A phenylalanine in a loop of human 6-pyruvoyl tetrahydrobiopterin synthase marks the site targeted here, with leucines, valines and charged side chains around it. The binder is a helical miniprotein of 78 residues.

Target sequence: MSTEGGGRRCQAQVSRRISFSASHRLYSKFLSDEENLKLFGKCNNPNGHGHNYKVVVTVHGEIDPATGMVMNLADLKKYMEEAIMQPLDHKNLDMDVPYFADVVSTTENVAVYIWDNLQKVLPVGVLYKVKVYETDNNIVVYKGE

Starting binder: SMPEKFIKHFGGRMGKFFYYVVKEDFSKAQEYADKLVESGRVRSLSLLTELFLKRFPDISEESRKYAEEALEKLRALQ

Modelled complex:
């Protein structure tokens, strides 16, 4: 019988928030100029525009009885620096980030990109959620599918 | 000629809709279409569905028939 299954096998979620600034244009090479304007509206301006993105990363797991932690927050900070800040901060998403050369830089696709990058650096199975605020009003939550 | 690039390119609920159209999971495709309509994306989905049908003539007959019917319904909502 496992002794780890009772109420002392505590599960928790830990979140950390950061911000980065980036510019972009919503544009599709599959669409004419008129279609791009209809689909993306003001976000299609050929000069681009920018956002101060906020990102909340949530990890989950068992609270380690020896340390009292799901994950060390200093490590989570380091992972987020590598996966989010280094590739995205002060960048033009479409021109500076190879992933967005072929993927439209919608908030949803930014969330997927961040999720994929975090999965490369985090321990297996700990990533629960990525929440991206393009603005205070335009929010995407991604949980890996 | 590969719809996978189109699907990934647009991503999000749009990508999910076309993914399930290609996979012939029309119940899930309809679920995403309904979400897109509810969020005010009727014109966008209609435009992309029309483009999808033009760009990928070699998708299955079932997928094509579903997408054509979905496009008709979307145009009727405009």
């Amino acid at each position: 019988m496992s002794t780890e299954g009772g109420g002392r096998r505590c599960q928790a979620q830990v979140s950390r928030r950061i911000s980065f600034s980036a510019s972009h244009r919503l544009y599709s090479k599959f669409l004419s100029d008129e279609e791009n304007l209809k689909l993306f509206g003001k976000c299609n301006n050929p000069n681009g525009h920018g956002h101060n993105y906020k990102v909340v990363v949530t990890v989950h797991g068992e609270i380690d009885p020896a340390t009292g932690m799901v994950m060390n927050l200093a490590d989570l900070k380091k992972y987020m620096e590598e996966a989010i800040m280094q590739p995205l901060d002060h960048k033009n998403l479409d021109m500076d980030v190879p992933y967005f050369a072929d993927v439209v830089s919608t908030t949803e696709n930014v969330a997927v990109y961040i999720w994929d990058n975090l999965q490369k650096v985090l321990p297996v199975g700990v990533l629960y959620k990525v929440k991206v605020y393009e603005t205070d009003n335009n929010i995407v939550v991604y949980k890996g599918e | 000629s590969m719809p996978e690039k189109f699907i990934k390119h647009f991503g999000g609920r749009m990508g999910k809709f076309f993914y399930y159209v290609v996979k012939e999971d029309f119940s899930k495709a309809q679920e995403y279409a309904d979400k897109l309509v509810e969020s005010g994306r009727v014109r966008s989905l209609s435009l992309l569905t029309e483009l999808f049908l033009k760009r990928f003539p070699d998708i299955s007959e079932e997928s094509r028939k579903y997408a054509e019917e979905a496009l008709e319904k979307l145009r009727a909502l405009q």

Every structure and outcome below comes from a prediction model, and none is measured. Each mutant is built on and compared with the reference, the best design so far.

At the start, the binder's first helix sets Phe6, His9 and Phe10 against that loop phenylalanine, target Phe30. Its fourth helix adds Leu47, Leu48, Leu51 and Arg55 to the interface.

## Lysine 8

What does K8L do in the first helix? It is predicted to be neutral, so the reference stands. Lysine and leucine alike only graze target Val103. Elsewhere, binder Arg43 takes over from Leu47 against target Lys38.

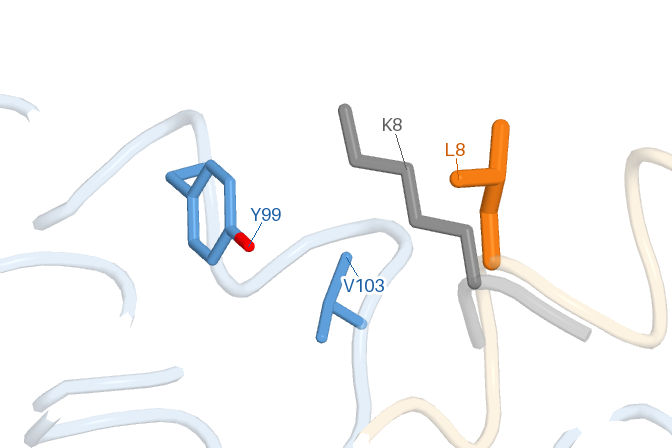
K8L near target Tyr99 and Val103, with the old side chain gray, the new one orange and target residues blue. Here and below, any dashes link polar atoms that lie close in one sampled model; the text counts only contacts that most of the models share.

## Phenylalanine 10

How does F10Y fare? It is expected to hurt and is dropped. Phe10 rests against target Ser28, Phe30 and Val104, with its backbone hydrogen-bonded to target Asn109. Tyrosine cannot be placed reliably, perhaps because its hydroxyl suits these largely nonpolar surroundings poorly.

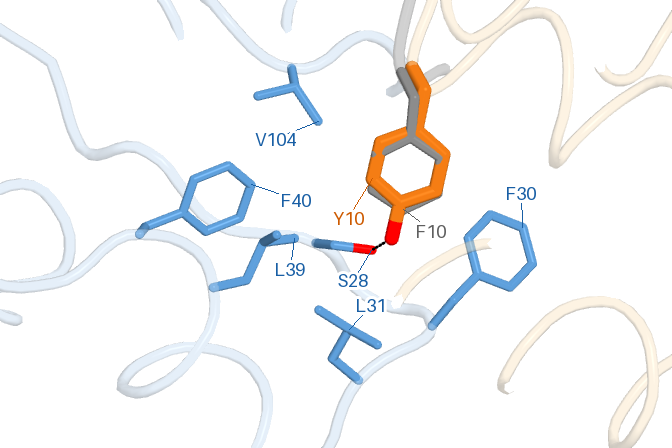
F10Y among target Ser28, Phe30, Leu39 and Val104.

## Leucine 47

And L47K, in the fourth helix? This mutant is predicted to bind more weakly, so leucine stays. Leu47 lies against target Lys38, which might repel another lysine, though the mutant's geometry is uncertain.

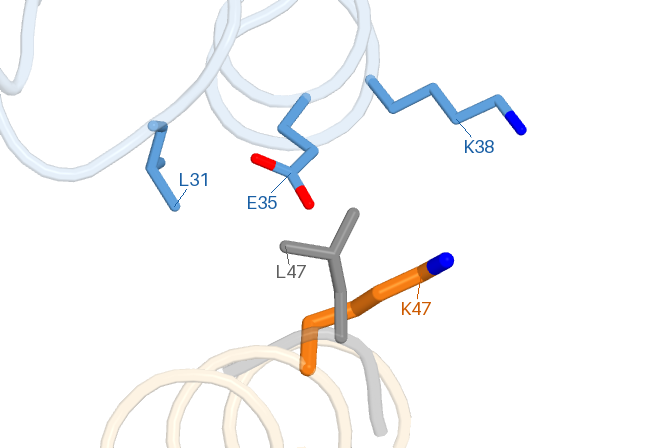
L47K beside target Leu31, Glu35 and Lys38.

## Leucine 51 and arginine 55

What comes of L51V/R55E? The pair is predicted to be beneficial and becomes the reference. Leu51 touches target Phe30 and Leu31, while the smaller valine keeps only Leu31. Arg55 leans on target Phe30 and hydrogen-bonds to its backbone, whereas glutamate hardly reaches it. These reduced contacts do not explain the gain, and neither replacement can be credited alone.

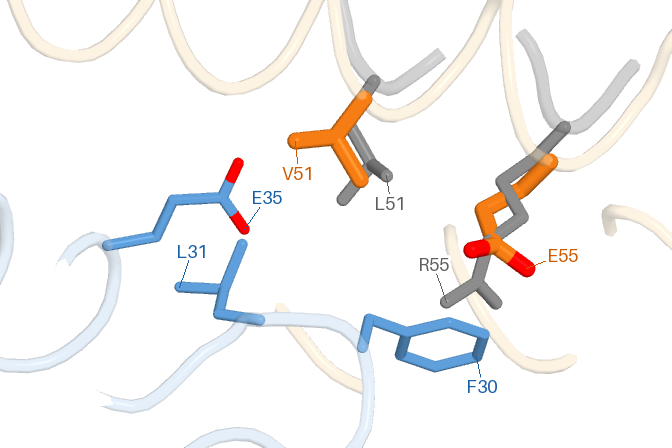
L51V/R55E with target Phe30, Leu31 and Glu35.

## Serine 27 and arginine 41

Does S27K/R41Q matter? It is level by the score and is not kept. Binder position 27, in the third helix, has no lasting target contact either way. Glutamine gives up Arg41's salt bridge to target Glu108, while other contacts shift, with binder Lys8 meeting target Tyr99.

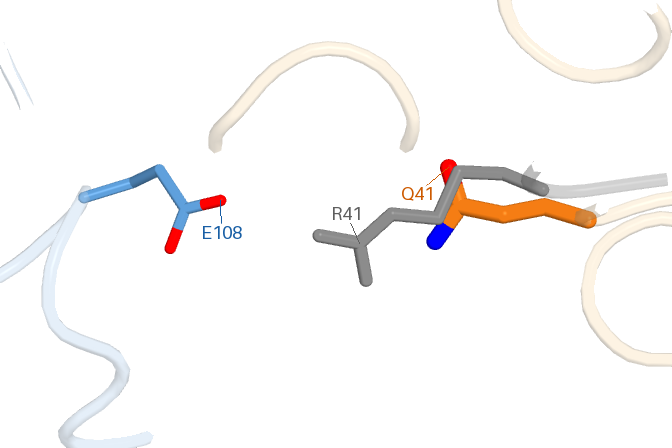
R41Q beside target Glu108.

## Lysine 5 and serine 46

What about trimming side chains with K5A/S46A? The predicted effect is neutral, and the reference holds. Position 5 only brushes target Phe30 and position 46 has no steady partner, before or after, so alanine removes little from the interface.

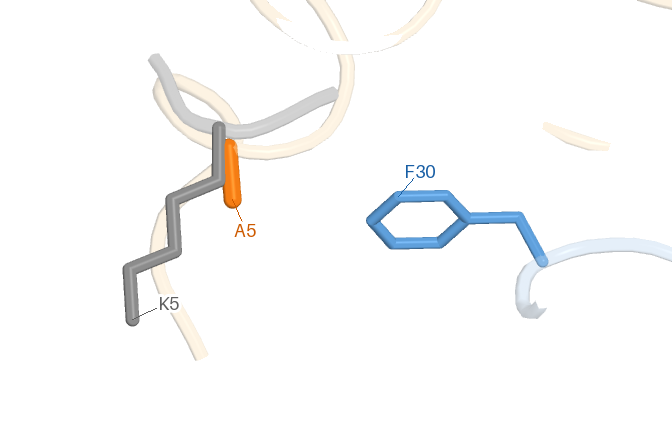
K5A near target Phe30.

## Histidine 9 and glutamate 55

How does H9I/E55I compare? It is far less likely to bind, by the model, and is discarded. His9 nestles against target Ser28, Phe30 and Val104, hydrogen-bonding to Ser28 and the backbone of target Asp102. Its own backbone pairs with that of Val104. Neither isoleucine is placed with confidence. Since Glu55 only skims target Phe30, losing histidine's polar ring is the likelier cause, although the replacements are not separated.

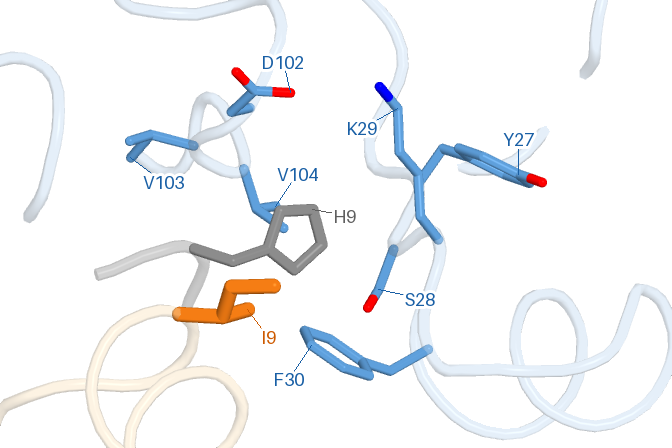
H9I among target Ser28, Phe30, Asp102 and Val104.

## Serine 44

What is the effect of S44I? It is inferior by the score, so serine remains. Isoleucine packs against target Leu39, which serine scarcely reaches. However, binder Phe10 loses target Phe30 and Val104, and binder Arg41 loses its salt bridge, suggesting that the added bulk shifts the binder.

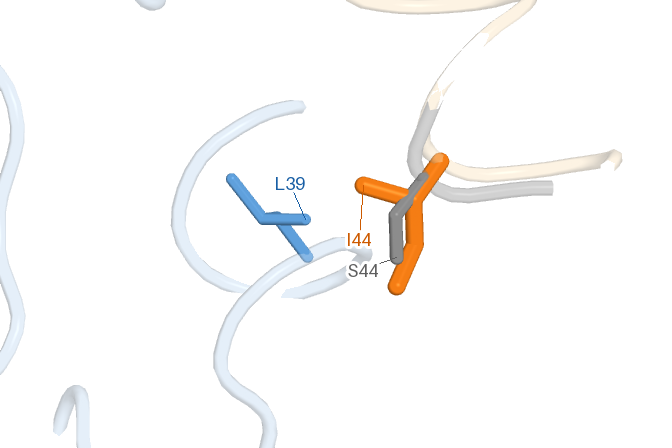
S44I beside target Leu39.

## Phenylalanine 10 and leucine 48

Where does F10Y/L48N land? It is predicted to be strongly deleterious and is set aside. In the reference, Phe10 also touches target Leu31, and Leu48 meets target Leu39. The mutant has no dependable arrangement. Tyrosine is already unfavorable alone, and a polar asparagine facing a leucine may add to the cost.

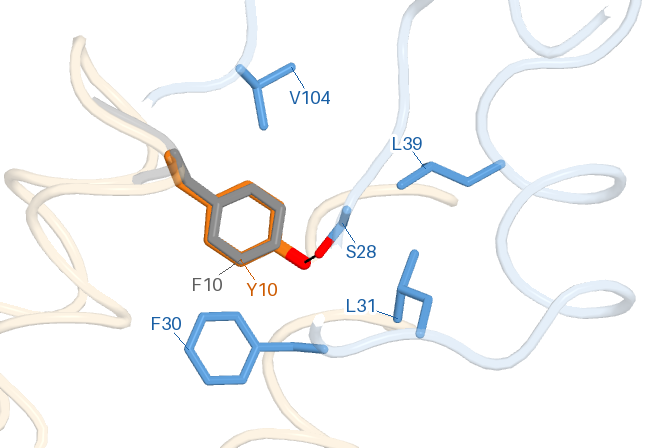
F10Y with target Ser28, Phe30, Leu31, Leu39 and Val104.

## Glutamate 68

Does removing a charge with E68Q register? No real change in binding is predicted, and glutamate stays. Neither side chain engages the target from the fifth helix. Binder Leu48 gains target Leu31, while binder Arg41's salt bridge lapses.

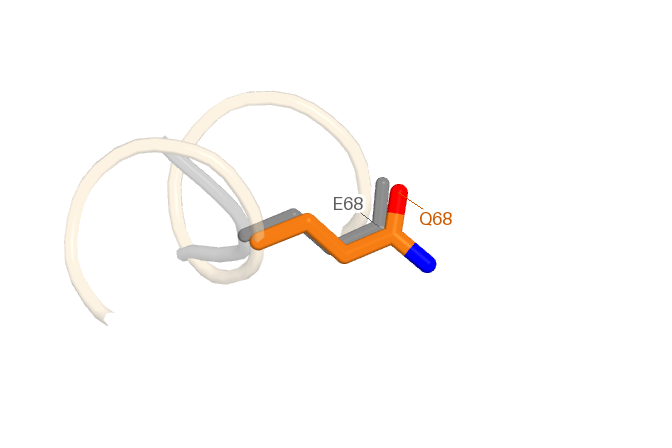
E68Q, with no target residue close enough to draw.

## Lysine 5 and arginine 43

What follows from K5L/R43D? It is expected neither to help nor to hurt, and is not adopted. Leucine loses Lys5's faint touch on target Phe30, and position 43 has no steady partner in either form. Among the shifts elsewhere, binder Lys16 pairs with target Glu145 as binder Arg41 releases target Glu108.

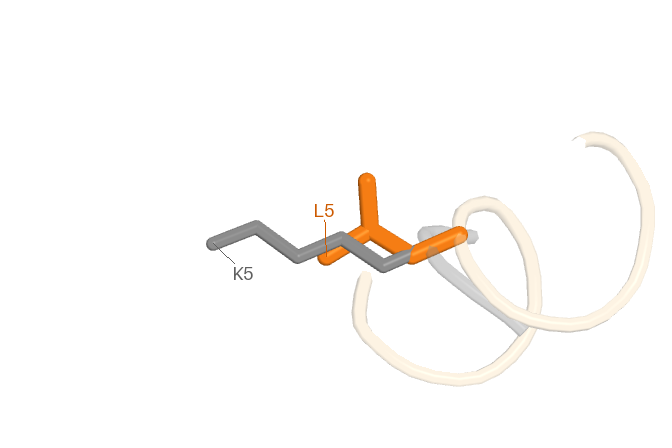
K5L, with no target residue near enough to show.

## Histidine 9 to arginine

How does the binder respond to H9R? It is predicted to bind much more weakly, so histidine is retained. Arginine can donate hydrogen bonds too, but the model finds no convincing placement for it. It is probably too long to reproduce histidine's fit between target Ser28 and Asp102.

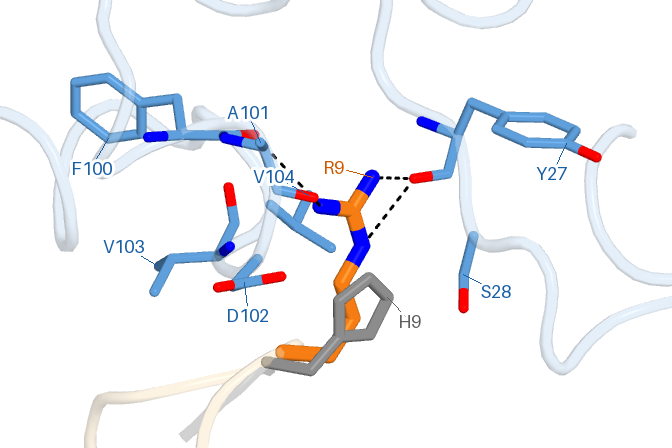
H9R among target Tyr27, Ser28, Asp102 and Val104.

## Lysine 54

What does K54R change? This mutant is predicted to bind more tightly and becomes the reference. Lys54 barely reaches target Glu35, whereas arginine forms a salt bridge with it and hydrogen-bonds to the backbone of target Phe30. Its broad guanidinium group can serve both partners, which plausibly outweighs binder Phe10 slipping off Phe30.

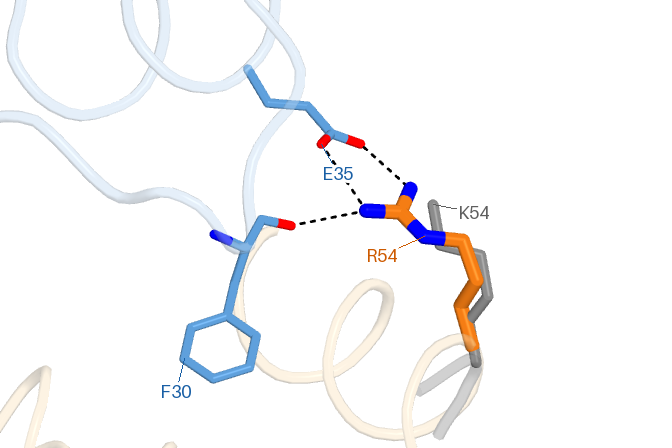
K54R with target Phe30 and Glu35.

## Histidine 9 to tyrosine

What about a different ring, H9Y? It is expected to hurt badly and is rejected. No reliable pose emerges, but the larger ring presumably cannot match histidine's hydrogen bonds to target Ser28 and Asp102. Aromatic character alone seems insufficient.

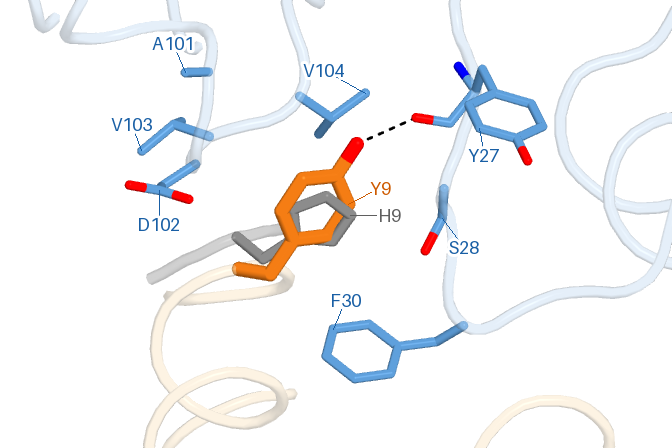
H9Y among target Ser28, Phe30, Asp102 and Val104.

## Phenylalanine 10 and glycine 11

How does F10W/G11L perform? It is far inferior by the score, leaving the reference unchanged. Phe10 sits against target Ser28 and Val104, and Gly11, in the following loop, just touches target Asn109. Either enlargement could crowd this spot, and leucine also restricts the backbone more than glycine, but the modelled structure is too uncertain to assign blame.

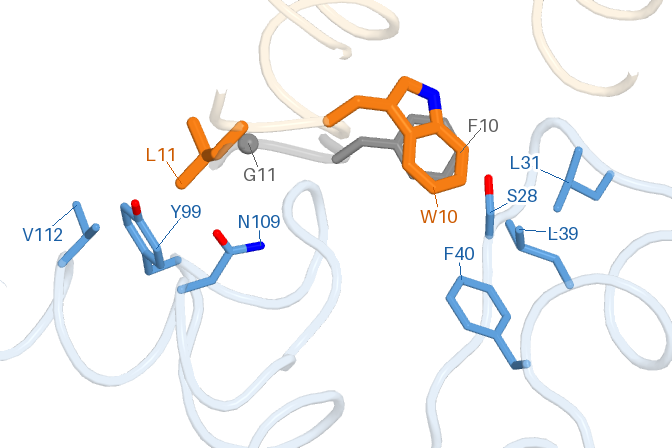
F10W/G11L near target Ser28, Leu39, Phe40 and Asn109.

## Tyrosine 19

Does Y19E, in the second helix, have an effect? The mutant is more likely to bind, by the model, and is carried forward as the reference. Neither tyrosine nor glutamate holds a steady contact with the target, so the contacts leave this result unexplained.

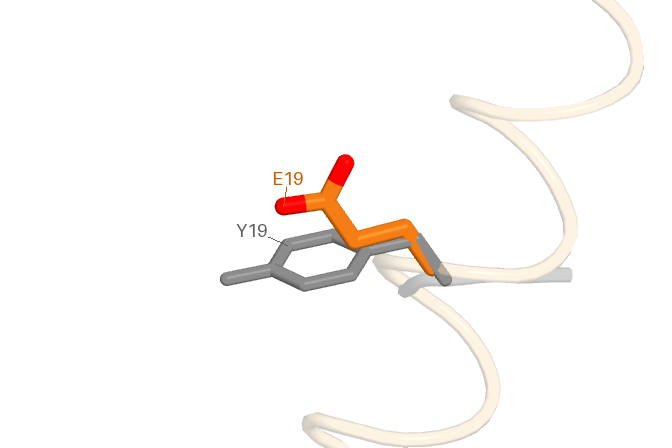
Y19E, with no target residue within drawing range.

## Arginine 41

What happens with R41Y? It is predicted to be neutral, and arginine stays. Tyrosine forfeits the salt bridge to target Glu108 and makes no lasting contact in return, which suggests that this bridge contributes little.

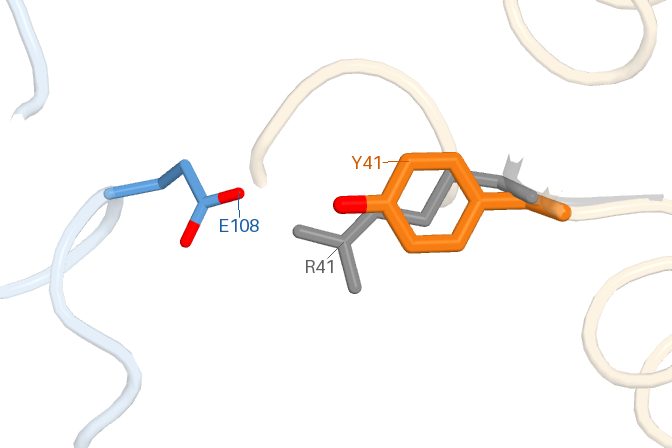
R41Y beside target Glu108.

## Serine 44 to tyrosine

How does S44Y turn out? It is predicted to be deleterious and is not kept. Tyrosine turns serine's glancing touch on target Leu39 into packing, but binder Leu48 loses that same partner. As with isoleucine, bulk here appears to gain a contact at the expense of existing ones.

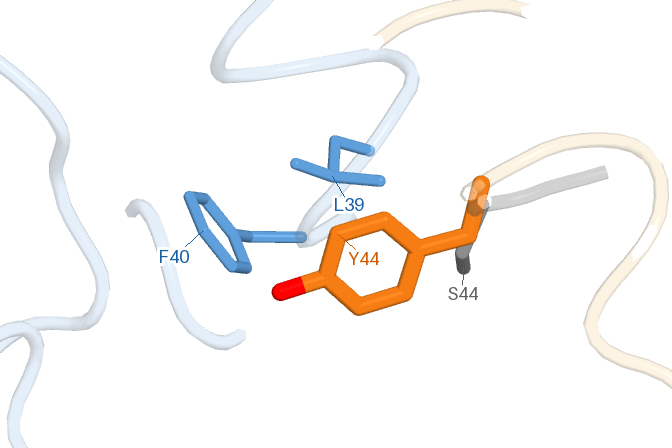
S44Y beside target Leu39 and Phe40.

## What the predictions favor

The best design carries Y19E/L51V/K54R/R55E. It is far superior to the start by the score, and its predicted interface is moderately confident.

Its sequence: SMPEKFIKHFGGRMGKFFEYVVKEDFSKAQEYADKLVESGRVRSLSLLTEVFLREFPDISEESRKYAEEALEKLRALQ

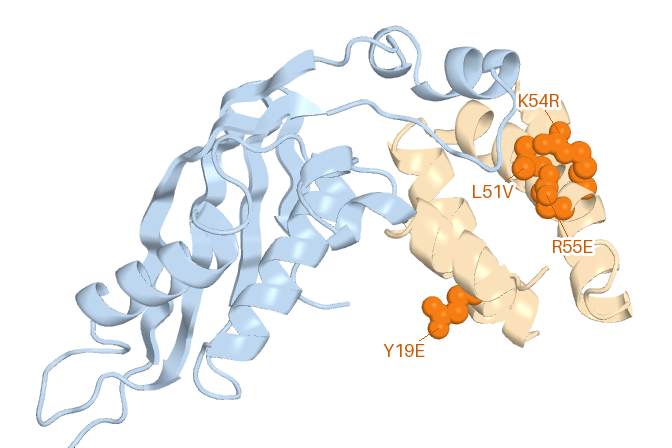
The whole complex, with the target pale blue, the binder pale orange and side chains that differ from the start as orange spheres.

Against the target loops bearing Ser28, Phe30 and Val104, the predictions favor histidine at binder position 9, for its compact hydrogen-bonding ring, and phenylalanine at 10. Every mutant altering either fares worse. Binder Phe6 also covers target Phe30, though it is never varied.

Along the fourth helix, they favor nonpolar side chains at 47, 48 and 51, facing target Leu39, Leu31 and Phe30, and arginine at 54 to link target Glu35 with the Phe30 backbone. Val51 and Glu55 are supported only as a pair, and Glu19 is favored without an evident contact.

The model disfavors lysine at binder position 47 and bulky side chains at 44, where a small serine does better. It is largely indifferent to the replacements tried at binder positions 5, 8, 27, 41, 43, 46 and 68.